The target was a blue (type 1) copper domain-containing protein from Balneolaceae.

Target sequence: MKIKGYILLVFGLMTASHAFSFSSDTLKVQILGIGEDARFSPVVLQVQPGDVILFEVVEGLHTVTSYHPDNRRPLRIPTSAQSFDSGMLNKGDRWFLEIKEEGVYDYFCIPHERLGHAGRIISGTSTSADYDDSLIPVEVAKTLKSGEVTEAE

Starting nanobody, numbered sequentially along its chain: QVQLQESGGGLVQPGGSLRLSCAASGFSFSNHAMYWVRQAPEKGLEWVSTINSNGNSIYYKDSVKGRFTVSRDNAKNTLYLQMNSLKPEDAAQYYCAKAIFLSPDGEILDLDADYRGQGTQVTVSS

The two are predicted to dock like this:
């Protein structure tokens, strides 16, 4: 599990004292639905650089895959960020992702992309991007525009 | 550039074992799920196994469950497939892949050469 290393990597004299309280599970995206009902909840999630997101499959078979040439898609994550692809996730699976760079990260579910199963992570204070929506499925563009920004509680 | 190189294939007798390796470079291996896919002569691509980026979720095609084990070493950027109790129907060219493209029904639609290695041949003698 990727999260184990990151939780324990808060270091230094001051970070050592605060590492006792560090938590990696404050941010969650649920992966829901089957077929046309497939969705990420929330669709748009606000985070800060260094945050770790928990993706949890409630229903169905899904992936969490970044829009990036490494995934044969247009680049829709910060140019300094690493691409990601969880692979297939089934009901009850949990997948963790650390967001290291500031910017806007668009991602999708491979089997349900054309149905609009996509999401957006906004990291930091620079919260907009001018990605070219003509290069992605129209249903994904609709999903990403309709989502309200949500911060984890 | 994505680079994937499979090795470890060969000729074995039925019931034998092989261990395939896949060396990866040119992308963030530790942030990507990896796949094993195979293709017998004049047949379509067949998904074999998936391992997620940190190795904690693993899936197998039903016909290989209990015989094949996928693993990864993220420090070495290497994917493995341990194949035990090999059968003639397992004979194929085996590919590691960083991406596969699925239909909504979960079938493999495409496996682009840019997202897989050259493959390694597994032959099971009768």
């Amino acid at each position: 599990m990727k999260i184990k290393g990151y939780i324990l990597l808060v270091f230094g004299l001051m970070t050592a004292s605060h590492a006792f309280s560090f938590s990696s599970d404050t941010l969650k995206v649920q992966i829901l639905g089957i077929g046309e009902d497939a969705r990420f909840s929330p669709v748009v999630l606000q985070v800060q650089p260094g945050d770790v997101i928990l993706f949890e499959v409630v229903e169905g078979l899904h992936t969490v895959t970044s829009y990036h040439p490494d995934n044969r898609r247009p680049l829709r994550i910060p140019t300094s960020a690493q691409s990601f692809d969880s692979g297939m996730l089934n009901k009850g699976d949990r997948w963790f992702l650390e967001i290291k760079e500031e910017g806007v990260y668009d991602y999708f579910c491979i089997p349900h992309e054309r149905l609009g199963h996509a999401g957006r992570i906004i990291s930091g204070t620079s919260t907009s991007a001018d990605y070219d929506d003509s290069l992605i499925p129209v249903e994904v563009a609709k999903t990403l525009k309709s989502g309200e920004v949500t911060e984890a509680e | 550039q994505v680079q994937l190189q499979e090795s470890g294939g060969g000729l074995v007798q039925p019931g034998g074992s092989l261990r395939l390796s896949c060396a990866a470079s040119g992308f963030s291996f530790s942030n990507h799920a990896m796949y094993w896919v195979r293709q017998a002569p004049e047949k379509g691509l067949e998904w074999v196994s998936t391992i997620n980026s940190n190795g904690n979720s693993i899936y197998y095609k039903d016909s290989v469950k209990g015989r094949f084990t996928v693993s990864r070493d993220n420090a070495k950027n290497t994917l493995y497939l341990q194949m035990n109790s090999l059968k003639p129907e397992d004979a194929a060219q085996y590919y590691c892949a960083k991406a596969i493209f699925l239909s909504p029904d979960g079938e493999i639609l495409d496996l682009d050469a840019d997202y897989r290695g050259q493959g390694t041949q597994v032959t099971v003698s009768s």

All structures and binding outcomes here were computational predictions, not measurements.

## Step 1: Positions 32, 54 and 56

His32Thr in CDR1, with Asn54Val and Asn56Trp in CDR2, was predicted to weaken binding relative to the starting design. Binder His32 had hydrogen-bonded to target Ser83 and lain against Ser83, Phe84 and Asp85, whereas the two asparagines had made little or no contact. The variant could not be placed reliably on the target. Threonine may have been too short to replace the imidazole ring, although its effect was not isolated.

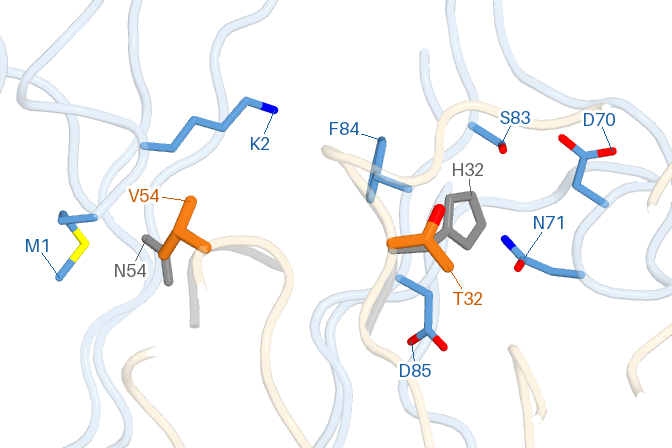
His32Thr and Asn54Val overlaid on the earlier pose, with old side chains gray, new ones orange and target residues, including Ser83, Phe84 and Asp85, blue. Throughout, dashed lines are the polar contacts of just the one model drawn; the discussion ignores those that don't recur across predictions.

## Step 2: Positions 28 and 32

Predicted affinity decreased with the CDR1 changes Ser28Gln and His32Trp. Binder Ser28 had hydrogen-bonded to target Gln82, beside the stretch covered by binder His32. Both replacements were larger and may have crowded this target loop, but no dependable pose emerged to show it.

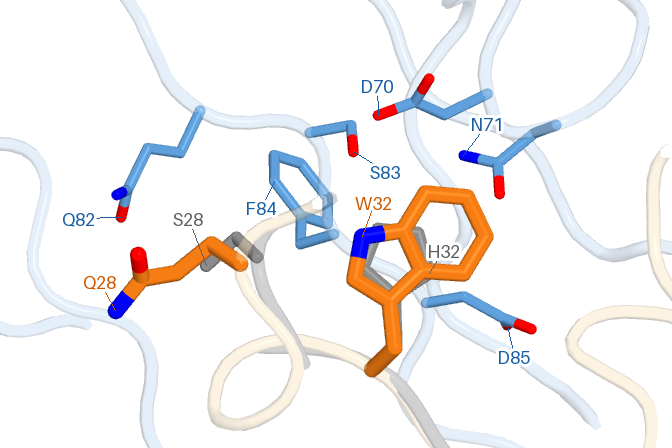
His32Trp and Ser28Gln overlaid on the earlier pose, with target Gln82 through Asp85.

## Step 3: Positions 54 and 110

Asn54Gly in CDR2 and Asp110Gln in CDR3 were together computed to be unfavorable. Neither original residue had touched the target consistently, and the variant's placement was uncertain, so the contacts did not explain the result.

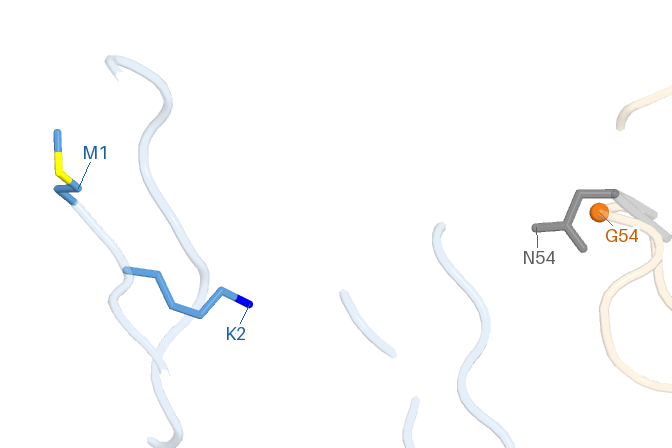
Asn54Gly with target Met1 and Lys2.

## Step 4: Positions 28, 54 and 115

Ser28Phe, Asn54Asp and Tyr115Pro, one change in each CDR, were expected to hurt binding. Phenylalanine lacked the hydroxyl that had suited binder Ser28 to target Gln82. Proline removed the aromatic ring that had rested against target Asn71 and Arg72, and it restricted the backbone. Either change could have mattered, but the modelled complex was too uncertain to tell.

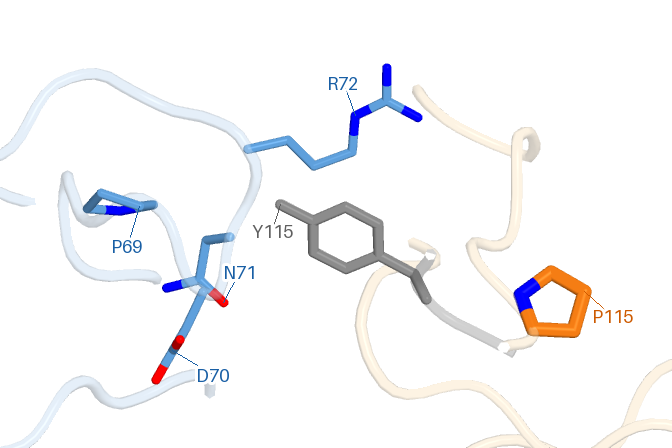
Tyr115Pro overlaid on the earlier pose, with target Pro69 through Arg72.

## Step 5: Positions 32 and 112

Combining His32Tyr in CDR1 with Asp112Gln in CDR3 lowered predicted affinity, leaving the starting design as the running best. Binder Asp112 had formed a salt bridge with target Arg72, which neutral glutamine could not reproduce. Tyrosine kept a ring at position 32 but altered its size and hydrogen-bonding geometry. Without a trustworthy pose, both remained possible causes.

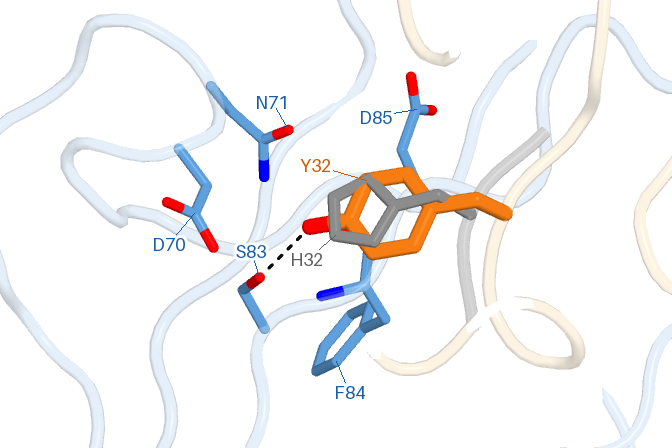
His32Tyr with target Asp70, Asn71 and Ser83 through Asp85.

## Step 6: Positions 101 and 114

The CDR3 changes Phe101Trp and Asp114Ala were predicted to strengthen binding, and both entered the running best. Binder Phe101 had only grazed target Arg73 and Ile110, while Trp101 packed against target Arg72 and Arg73. The broad, electron-rich indole plausibly suited these arginines. Position 114 made no stable contact in either form, although a contribution could not be excluded.

The pose also shifted. Binder Ser53 and Ser57 gained hydrogen bonds to target Ser86 and Asp93, respectively, and binder Tyr59 exchanged its bond to Asp93 for packing against target Met88. Binder Asn31 lost its contacts with target Gln82 and Phe84.

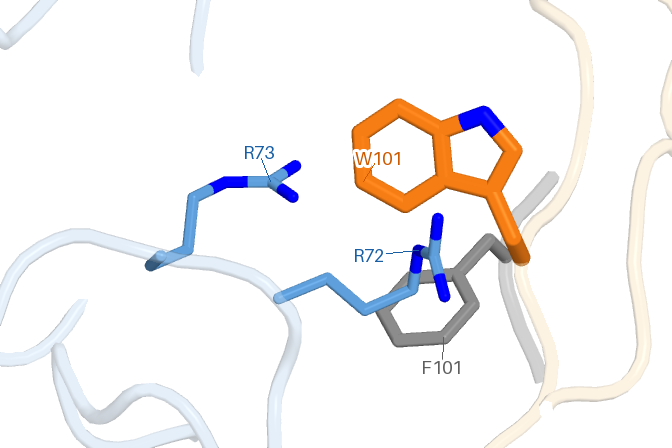
Phe101Trp with target Arg72 and Arg73, the old binder overlaid on the new pose.

## Step 7: Positions 32 and 59

Predicted affinity decreased sharply with His32Pro in CDR1 and Tyr59Ile in CDR2. In the running best, His32 had hydrogen-bonded to target Ser83 and the Phe84 backbone, while binder Tyr59 had lain against target Met88 and bonded to Asn90. Neither new side chain could form hydrogen bonds, and proline may also have distorted CDR1. No reliable binding mode was found.

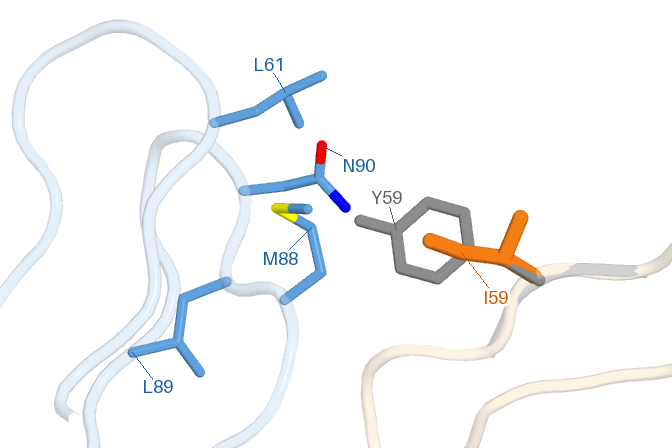
Tyr59Ile overlaid on the earlier pose, with target Leu61 and Met88 through Asn90.

## Step 8: Positions 99 and 114

Ala99Asn and Ala114Lys, both in CDR3, were computed to be favorable as a pair and were carried forward. Binder Ala99 had scarcely reached target Asp70. Asn99 hydrogen-bonded to that residue's backbone and made a backbone hydrogen bond with target Arg72, suggesting that a small amide suited this polar loop. Lys114 found no steady partner, but the two effects were not separated.

Elsewhere, new contacts included binder Trp101 with target Ile110 and binder Asn31 with target Phe84. Binder Tyr35 and Ser53 lost hydrogen bonds to target Asp85 and Ser86, respectively.

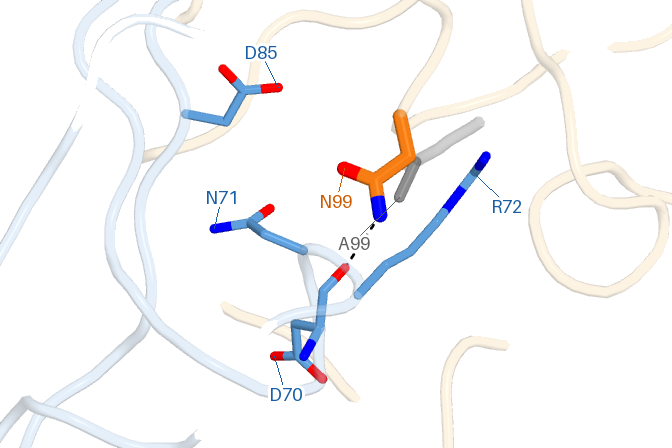
Ala99Asn with target Asp70, Asn71, Arg72 and Asp85.

## Step 9: Positions 101 and 115

Trp101Asp and Tyr115His in CDR3 were expected to hurt binding. Binder Asp101 formed salt bridges with target Arg72 and Arg73 in place of tryptophan's packing against Arg72 and Ile110. Binder His115 lay against target Asp70 and Arg72 but lacked tyrosine's hydrogen bond to the target Pro69 backbone. Charge pairing, with its cost of displacing water, apparently did not make up for the lost aromatic surface and hydrogen bond.

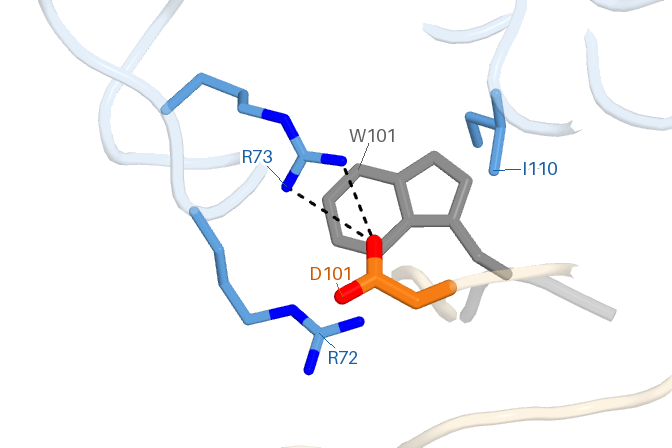
Trp101Asp with target Arg72, Arg73 and Ile110, the old binder overlaid on the new pose.

## Step 10: Positions 53, 59 and 98

Ser53Phe and Tyr59Thr in CDR2, with Lys98Tyr in CDR3, were predicted to weaken binding greatly. All three original residues had made hydrogen bonds: Ser53 to target Trp95, Tyr59 to target Asn90 and Asp93, and Lys98 to the target Asp70 backbone. Disturbing several polar anchors at once may explain why the variant had no well-defined pose.

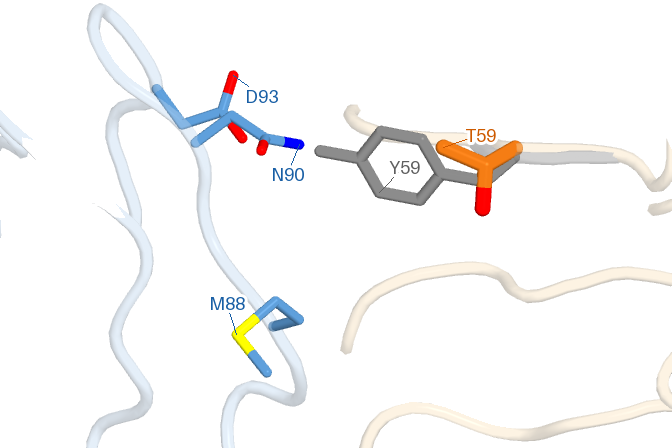
Tyr59Thr overlaid on the earlier pose, with target Met88, Asn90 and Asp93.

## Step 11: Positions 54 and 100

Predicted affinity was essentially unchanged by Asn54Gln in CDR2 and Ile100Leu in CDR3, and the running best stood. Binder Asn54 had only brushed target Trp95 and Phe96. The longer glutamine reached this strand, packing against Trp95 and hydrogen-bonding to the Phe96 backbone, while binder position 100 still made no consistent contact. The added contacts brought no net predicted gain.

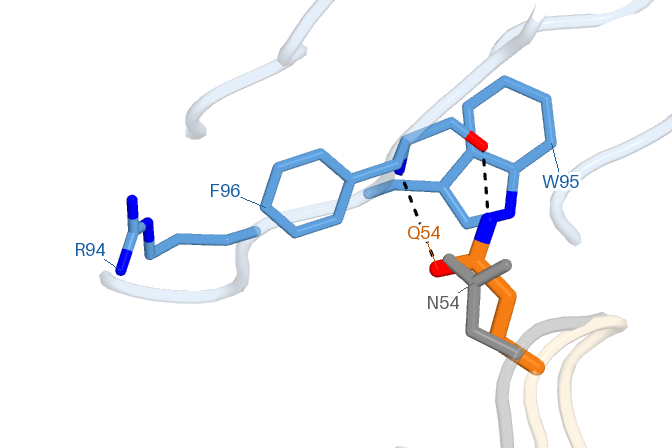
Asn54Gln with target Arg94, Trp95 and Phe96.

## Step 12: Positions 52, 53 and 54

The adjacent CDR2 changes Asn52Phe, Ser53Trp and Asn54Ile were computed to be strongly unfavorable. Binder Ser53 had hydrogen-bonded to target Trp95, which both flanking asparagines had lightly touched. The variant could not be positioned with confidence. Three bulky hydrophobic residues probably fitted poorly where small polar ones had sat, despite the aromatic target residues nearby.

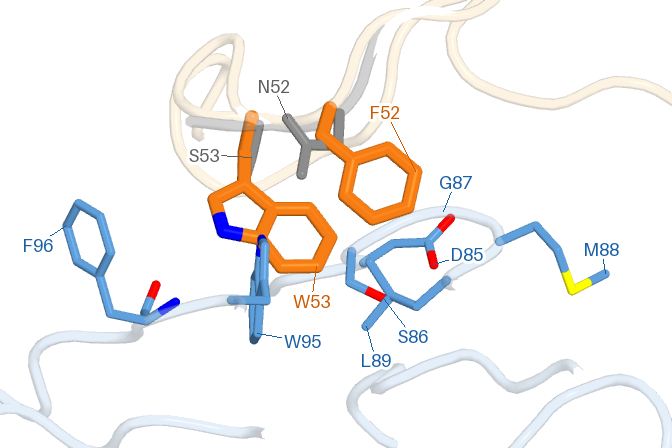
Ser53Trp and Asn52Phe overlaid on the earlier pose, with target Asp85 through Leu89, Trp95 and Phe96.

## Step 13: Positions 54, 102 and 114

With Asn54Gln in CDR2 and Leu102Ile and Lys114Ala in CDR3, predicted affinity increased greatly, and all three joined the running best. Binder Gln54 only skimmed target Phe96, and binder Ile102, like leucine before it, hardly met target Met88. The restored Ala114 made a backbone hydrogen bond with target Arg72.

Binder Phe27, Lys98 and Trp101 gained contacts with target Asp70, Asn71 and Leu61, respectively. Meanwhile, Trp101 left target Ile110, and binder Asn99 and Asp110 lost interactions with Arg72. Removing a positive charge near that arginine may have helped CDR3 settle, but the local contacts did not explain so large a gain or single out one change.

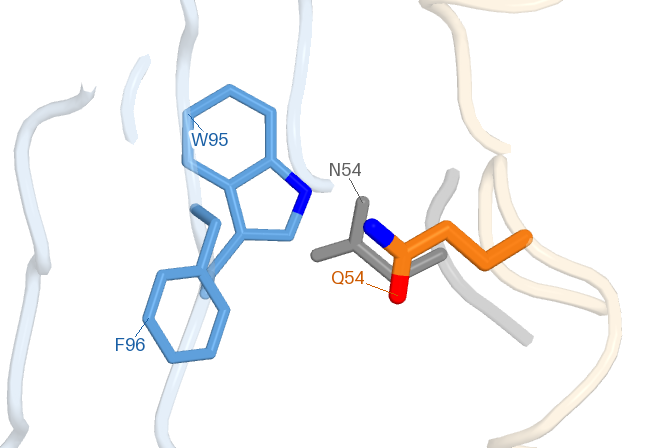
Asn54Gln with target Trp95 and Phe96.

## Step 14: Positions 32 and 104

His32Gln in CDR1 and Pro104Glu in CDR3 were predicted to weaken binding. Binder Gln32 hydrogen-bonded to target Asn71 and Ser83 and still lay against Phe84, but it lost histidine's bond to the Ser83 backbone and its packing against Ser83 and Asp85. Binder Glu104 kept proline's contact with target Leu61, placing a charge beside a hydrophobic side chain. Either the reduced packing or this mismatch could have been responsible.

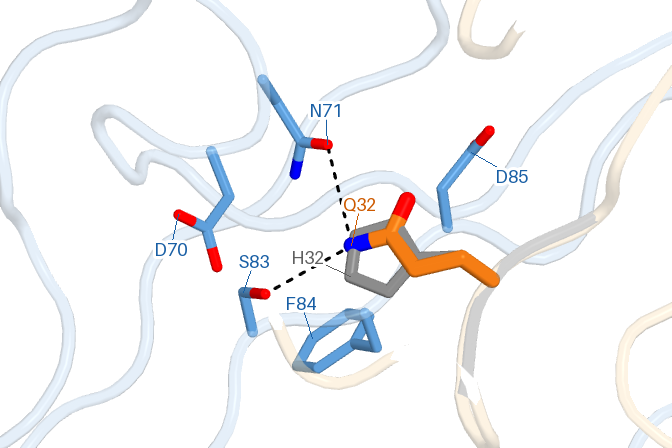
His32Gln with target Asp70, Asn71 and Ser83 through Asp85.

## Step 15: Positions 28 and 32

Ser28Leu and His32Asp in CDR1 were expected to hurt binding severely. Leucine replaced a small polar residue beside target Gln82, and aspartate replaced the ring that had spanned target Ser83 through Asp85. Repulsion from Asp85 may have compounded the lost packing, although no credible pose was available to confirm it.

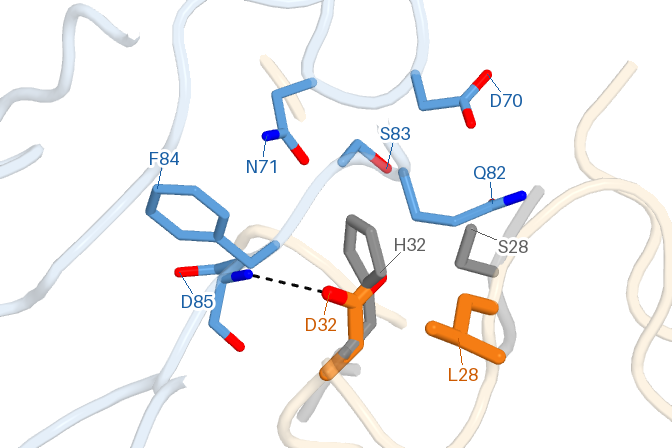
His32Asp and Ser28Leu overlaid on the earlier pose, with target Asp70, Asn71 and Gln82 through Asp85.

## The best design and the target's preferences

The best design came from step 13 and was predicted to bind far more strongly than the start. It carried Asn54Gln, Ala99Asn, Phe101Trp, Leu102Ile and Asp114Ala.

Final sequence: QVQLQESGGGLVQPGGSLRLSCAASGFSFSNHAMYWVRQAPEKGLEWVSTINSQGNSIYYKDSVKGRFTVSRDNAKNTLYLQMNSLKPEDAAQYYCAKNIWISPDGEILDLDAAYRGQGTQVTVSS

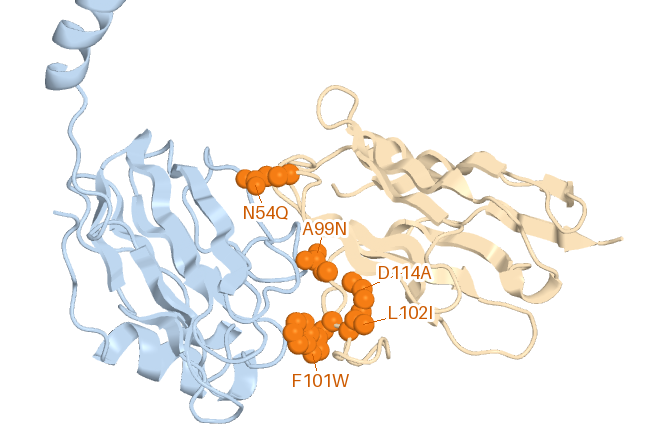
The final complex, with the target pale blue, the binder pale orange and side chains that differ from the start as orange spheres.

The predictions favored keeping CDR1 intact against the target loop from Gln82 to Asp85. Binder Asn31 and Ala33 paired backbone to backbone with target Asp85, small Ser28 sat against target Gln82, and binder His32 supplied a compact ring that both packed and hydrogen-bonded. Every variant that replaced this histidine fared worse, though each carried other changes too.

In CDR3, the predictions favored a large aromatic residue at 101, where tryptophan ultimately lay against target Leu61, His62, Thr63, Met88 and Pro111, with binder Pro104 also meeting Leu61. The target loop from Pro69 to Arg73 was best matched by hydrogen-bonding side chains at binder Lys98, Asn99 and Tyr115, a small neutral residue at 114, and an acid at 112 paired with target Arg73. In CDR2, the favored designs kept polar residues at 52 to 54 and Tyr59 bonded to target Asn90.

The predictions argued against bulky hydrophobic residues across binder positions 52 to 54, shorter side chains at 59, and trading the aromatic surface at 101 for salt bridges. Because every step combined changes, these preferences remained inferences about individual positions.